# Design review: a minibinder for the 5'-deoxynucleotidase HDDC2

The starting design was a 92-residue minibinder that set its strands and a helix against a largely helical face of the molluscan 5'-deoxynucleotidase HDDC2. All structures and binding outcomes here were computed rather than measured.

Target: MWQRVQRTGWVRKGVKRPESVADHMYRMAMMAMLAPPGLDVNKCIKMALVHDMAECIVGDLTPHDSITKEEKHKAEEAAMKEMCTLVGDGTGDQLLALWQDYEEQVSEEAKFVKDLDKLDMVMQAYEYEQLEERPKFLQEFFDSTEGKFVTDTGCAWKEHLDALRKNNVQNLFSDTELPNQKT

Starting binder: SNIVGMLFIRVYVKMRIRNKGGVILFKVESLAFHYDTKGNIVGVIANIRAEDGEEFALTVKDLKAESTDAEEQLKEIAKQVKKRYVEYLASR

The predicted pose of the binder on its target:
Amino acid sequence: MWQRVQRTGWVRKGVKRPESVADHMYRMAMMAMLAPPGLDVNKCIKMALVHDMAECIVGDLTPHDSITKEEKHKAEEAAMKEMCTLVGDGTGDQLLALWQDYEEQVSEEAKFVKDLDKLDMVMQAYEYEQLEERPKFLQEFFDSTEGKFVTDTGCAWKEHLDALRKNNVQNLFSDTELPNQKT
Amino acid sequence: SNIVGMLFIRVYVKMRIRNKGGVILFKVESLAFHYDTKGNIVGVIANIRAEDGEEFALTVKDLKAESTDAEEQLKEIAKQVKKRYVEYLASR
Repeated sequence: MWQRVQRTGWVRKGVKRPESVADHMYRMAMMAMLAPPGLDVNKCIKMALVHDMAECIVGDLTPHDSITKEEKHKAEEAAMKEMCTLVGDGTGDQLLALWQDYEEQVSEEAKFVKDLDKLDMVMQAYEYEQLEERPKFLQEFFDSTEGKFVTDTGCAWKEHLDALRKNNVQNLFSDTELPNQKT
Repeated sequence: SNIVGMLFIRVYVKMRIRNKGGVILFKVESLAFHYDTKGNIVGVIANIRAEDGEEFALTVKDLKAESTDAEEQLKEIAKQVKKRYVEYLASR
């Protein structure tokens, strides 16, 4: 069921063609290629690809709504360790370390990738609002990330998204004078 | 190649250009913002659907940030996309 890879938040809100988990991870990895100077870009890309792997597994294994944050983390870690055992010793150890680095939220790479996760969610919400011609119907996703971006790059990209959304991009683009009209 | 990666977003914008010959219509279906490492938009790829249904990409290069305001940057992008579309029509 969850392995058909529609993200639950979109389905719950009645989005007609919800993105897959693979769509989410791909876009995050593409954004991670723009990691700011001083970050390990290859680490950011890999971390973006692996950060959701445990959540997909635990979501399928523990559909209960009364699990604590610590219990969820332990279940996700156990799932990651099991999956990484299947991949082979060197590669499995690397994947687990990337996931643990992300979960700890101490490295600058982990903070940046977390901003990308939030940004992808609100970008997708904006695109659904535009595609379905239902302005602001996904406002709760924007509210949930308000004030939570922590990196300079994440904040800058969020500002451009907010400007597109606040000004209704249709009106913003229609208000522009064409330079050739004066000549 | 100096510009690495992009923020791609579907926008579905109907564009209108008014001139002496009438109104030119086209759609911008998506924008890809190319950023420098300092977070400035330095380029844009706009995916276009022309009035006759033809699909193609228009590239706006060498954007220079005269404003740090995101709304002003987007207005400049819209102007440049319209300019490039008129140039495209003239070259057909």

Binder Leu7 lay against target Met123 and Trp157, and Ile9, on the first strand, against target Tyr126, Glu127, Leu161 and Leu164. From the binder's helix, Leu74 met target Ala163, Leu164 and Leu172. Binder Val13, Met15 and Ala78 gathered around target Phe173.

## 1. A78M

Binder Ala78, in the helix, touched target Phe173. The A78M variant was predicted to bind about as well as the starting design. Methionine met the same ring and found no new partner, which may explain why the extra length added nothing. The swap was not kept.

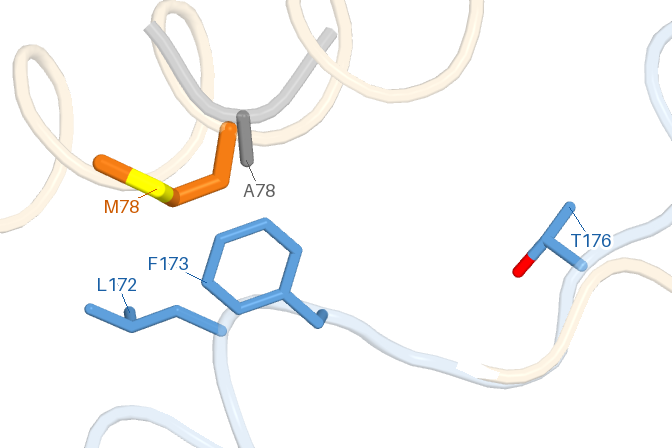
A78M beside target Leu172, Phe173 and Thr176, with the old side chain gray, the new one orange and target residues blue. Each close-up shows one of several predicted models, with close polar atoms joined by dashes; the description keeps to bonds found in a majority of the models.

## 2. I9K

Binder Ile9 rested on target Tyr126, Glu127, Leu161 and Leu164. In a word, the prediction for I9K was worse. The variant could not be placed reliably on the target and was dropped. A charged amine probably suited this mostly hydrophobic patch poorly, despite the nearby glutamate.

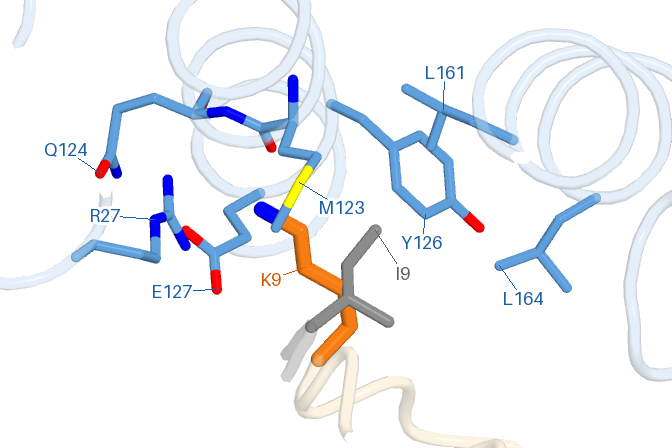
I9K with surrounding target residues, including Tyr126, Glu127, Leu161 and Leu164.

## 3. Y85I

Binder Tyr85, in the helix, had no consistent contact with the target. With Y85I, the binder ranked above the starting design in predicted binding and became the current lead.

Ile85 made no lasting contact either. Elsewhere, binder Ala78 gained target Leu172 and Val81 gained Phe173, while Ile17, Lys75 and Lys79 lost contacts. The smaller side chain may have let the helix settle differently.

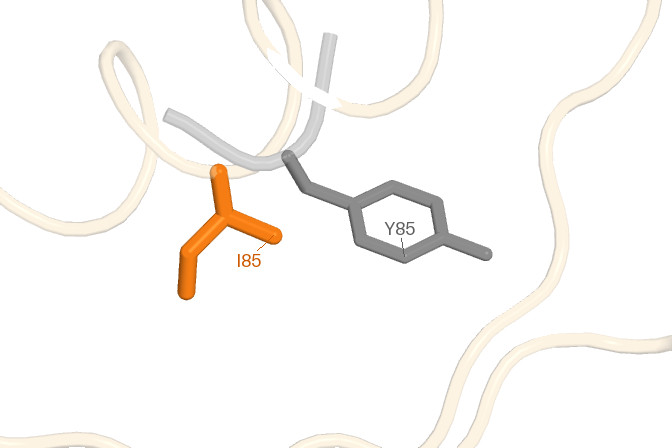
Y85I, with no target residue close enough to be drawn.

## 4. E71D

Binder Glu71, also in the helix, touched target Lys166 and Asn167 and formed a salt bridge with the lysine. E71D brought no real change in computed binding and was set aside. Aspartate preserved the salt bridge and hydrogen-bonded to Asn167, so either acid seemed to serve.

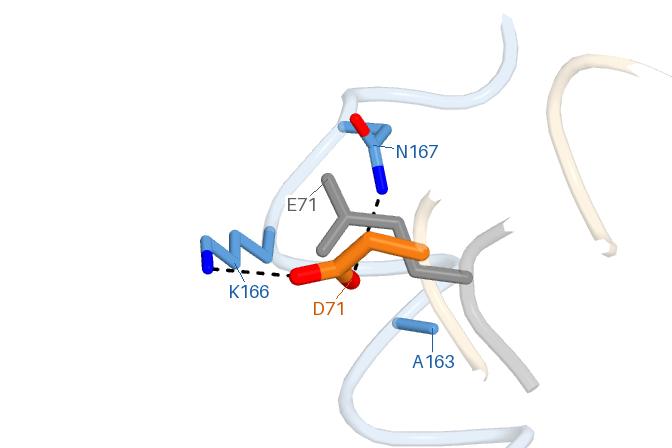
E71D near target Ala163, Lys166 and Asn167.

## 5. V11R

Binder Val11, on the first strand, lay against target Gln130 and Val169. V11R was predicted to lower affinity sharply and was discarded. No dependable pose emerged, but a long, charged side chain plausibly could not fit where a compact hydrophobic one had sat.

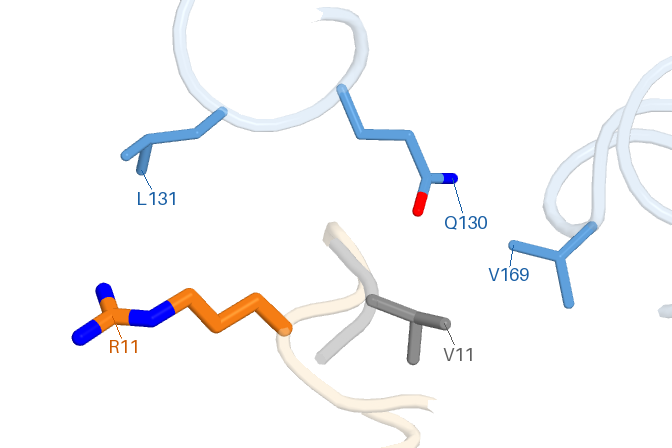
V11R near target Gln130, Leu131 and Val169.

## 6. M6L

Binder Met6, in a loop, only grazed target Met31, Leu34 and Trp157. The M6L variant was modelled as an equally effective binder and was not adopted. Leucine still brushed Leu34 and Trp157, suggesting that either hydrophobic residue could supply such light contact.

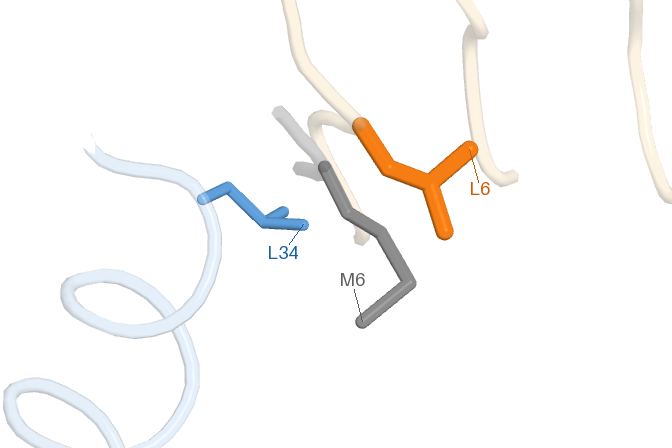
M6L beside target Leu34.

## 7. L74M

In the current lead, binder Leu74 pressed from the helix onto target Ala163 and Leu164. The predicted verdict on L74M was better, and the swap joined Y85I in the lead.

Methionine held both contacts and also reached target His160, while binder Glu71 traded its packing on Asn167 for a backbone hydrogen bond. The flexible, unbranched side chain probably followed the target helix more closely.

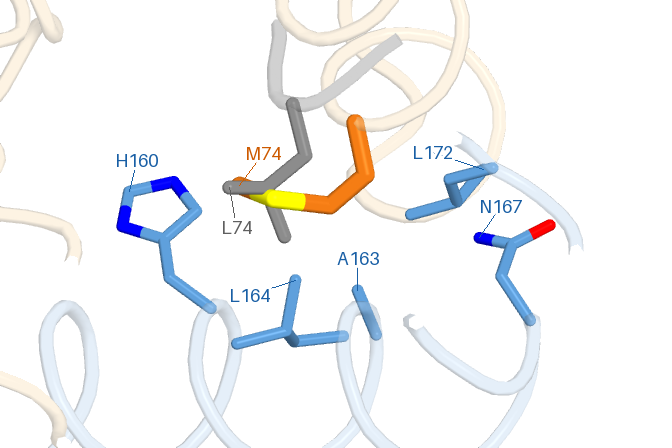
L74M among target His160, Ala163, Leu164, Asn167 and Leu172.

## 8. V13L

Binder Val13, in the loop after the first strand, touched target Val169, Gln170 and Phe173. V13L fell below the current lead in predicted binding and was not kept.

Leucine lost Val169, and binder Leu7 came away from target Trp157, although new backbone hydrogen bonds formed to target Arg27 and Leu34. The larger side chain may have nudged the binder out of its seat.

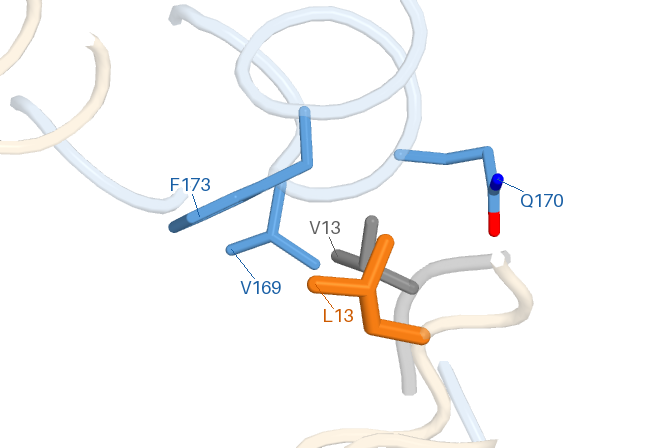
V13L against target Val169, Gln170 and Phe173.

## 9. V4K

Binder Val4, in the N-terminal loop, rested on target Pro37. V4K led to a decline in computed binding, so valine stayed. Lysine still touched the proline, and binder Arg10 lost a backbone hydrogen bond to target Glu127. These contacts did not clearly explain the decline.

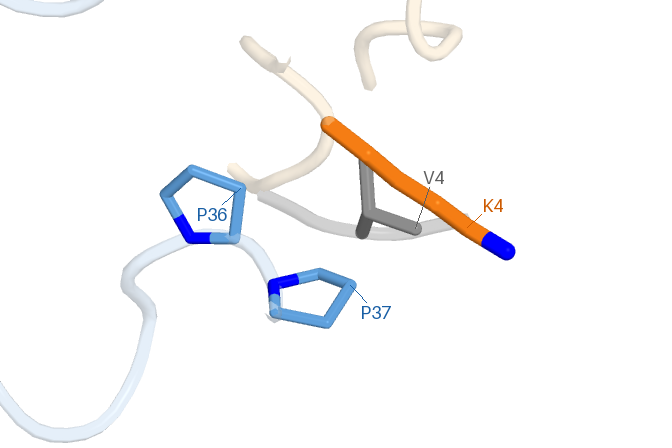
V4K beside target Pro36 and Pro37.

## 10. R10F

Binder Arg10, on the first strand, formed a salt bridge with target Glu127 and backbone hydrogen bonds to Glu127 and Gln130, though it lay near the positive Arg27. R10F was predicted to reduce affinity and was dropped.

Phenylalanine touched Glu127 and kept the Gln130 bond, but both polar links to Glu127 disappeared. That loss probably outweighed any relief from repulsion by Arg27.

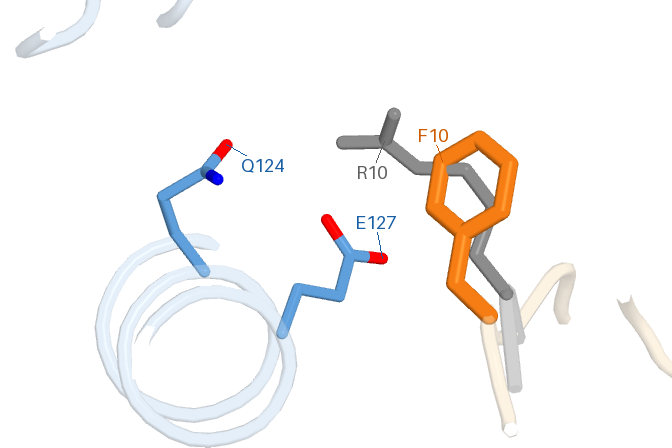
R10F near target Gln124 and Glu127.

## 11. Y12K

Binder Tyr12, on the same strand, lay across target Gln130 and Leu131 and made a backbone hydrogen bond to Gln130. The Y12K variant was predicted to be a weaker binder and was set aside.

Lysine retained the Gln130 contacts and gained a salt bridge with target Glu133, but lost Leu131. The ring's broad packing was apparently worth more than the new charge pair.

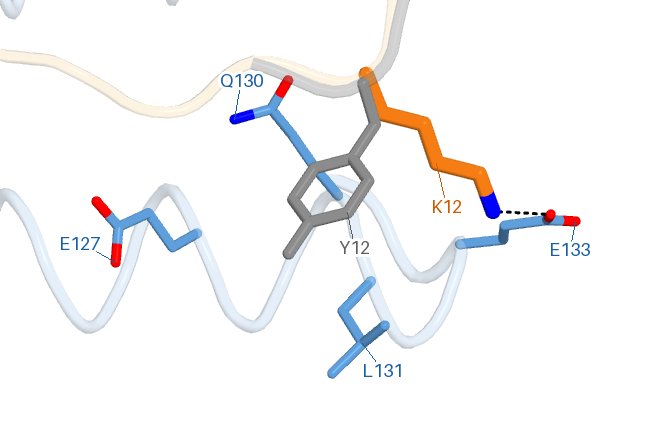
Y12K among target Glu127, Gln130, Leu131 and Glu133.

## 12. R18S

Binder Arg18, on the second strand, paired backbone to backbone with target Thr176 and Leu178. R18S came out worse in the prediction and was not carried forward.

Serine kept the pairing and touched target Glu177, while binder Arg10 lost its backbone bond to Glu127. Removing a positive charge beside the target's acidic Asp175 and Glu177 may have been the cost.

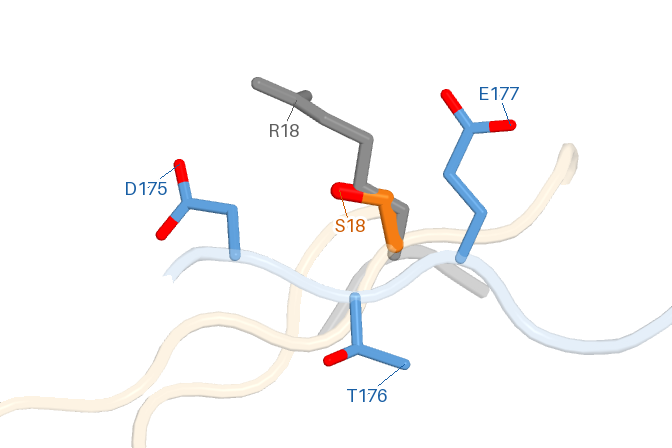
R18S alongside target Asp175, Thr176 and Glu177.

## 13. M6N

In the current lead, binder Met6 sat against target Leu34. With M6N, predicted binding ranked below the lead, and methionine stayed.

Asparagine only skimmed target Leu34 and Trp157, and the backbone bond from binder Arg10 to Glu127 again disappeared. Since leucine had been tolerated with similarly light contact, the position probably preferred a nonpolar side chain.

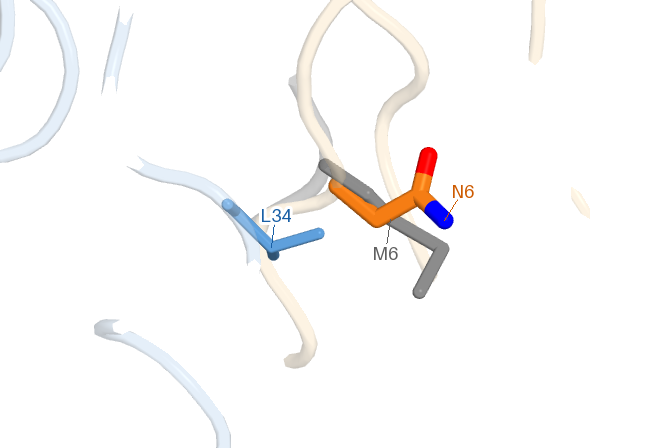
M6N beside target Leu34.

## 14. F33W

Binder Phe33, on the third strand, had touched target Leu164 at the start but had no stable contact in the current lead. F33W produced an improvement in computed binding and entered the lead.

Tryptophan reached target Leu164, Val169 and Phe173, so the larger ring likely filled a hydrophobic gap. Binder Leu7 also gained target Met31, Val11 gained Gln170, and Tyr12 hydrogen-bonded to Glu127. Arg10 lost its backbone bond to Glu127 here too, so that bond did not appear essential.

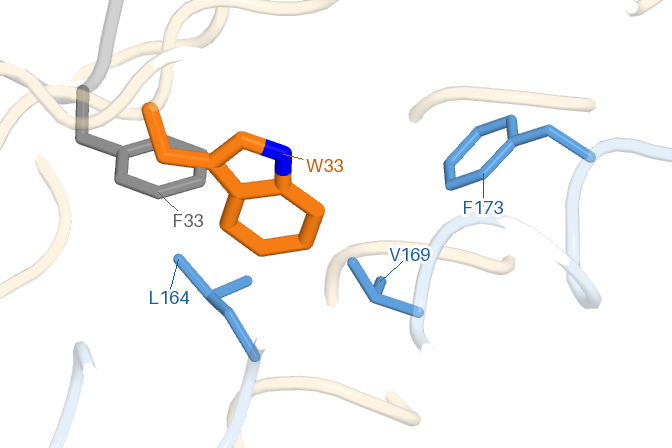
F33W near target Leu164, Val169 and Phe173, with the old binder laid onto the new pose.

## 15. D36L

Binder Asp36, in the loop after the third strand, made a backbone hydrogen bond to target Trp157. D36L was predicted to lower affinity greatly and was discarded.

Leucine held no lasting contact. Binder Thr37 also lost target Pro36 and Thr153, and Gly39 lost its bond to His160. Aspartate often stabilizes turns, and it may have held this loop in shape.

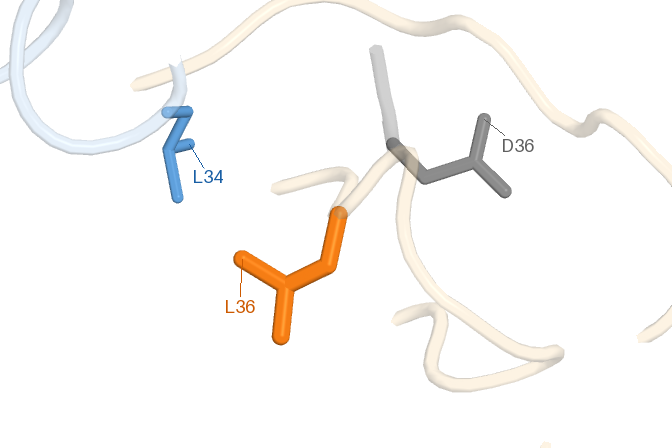
D36L near target Leu34.

## What the target wants

The best design carried Y85I+L74M+F33W. It ranked far above the start in predicted binding, with a confidently modelled interface.

Final binder: SNIVGMLFIRVYVKMRIRNKGGVILFKVESLAWHYDTKGNIVGVIANIRAEDGEEFALTVKDLKAESTDAEEQMKEIAKQVKKRIVEYLASR

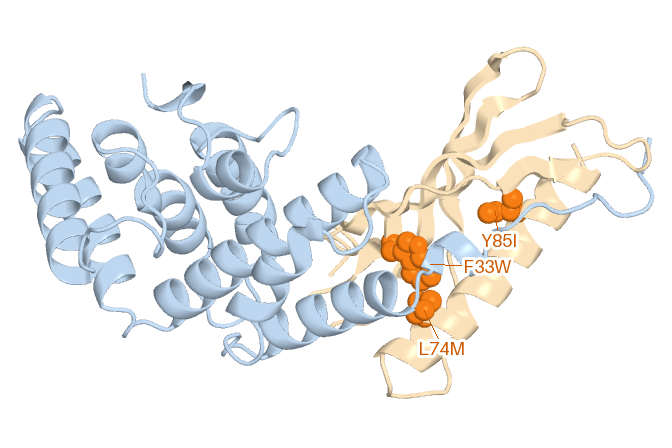
The final complex, with the target pale blue, the binder pale orange and the side chains that differ from the start as orange spheres.

The predictions favored close hydrophobic packing around target Leu164, Val169 and Phe173. On the binder, that meant isoleucine at 9, compact valines at 11 and 13, tryptophan at 33 and flexible methionine at 74. Leu7 extended the packing to target Met123 and Trp157, though it was never varied. Away from direct contact, isoleucine was preferred to tyrosine at 85.

Around this core, the predictions favored tyrosine at binder position 12 over target Leu131, arginine at 10 and 18 near acidic parts of the target, and aspartate in the loop at 36. Position 6 accepted methionine or leucine, 71 either acid, and 78 alanine or methionine.

The most damaging swaps in the models were arginine at 11 and leucine at 36. The predictions also argued against lysine at 4, 9 or 12, asparagine at 6, leucine at 13, and giving up the arginine at 10 or 18.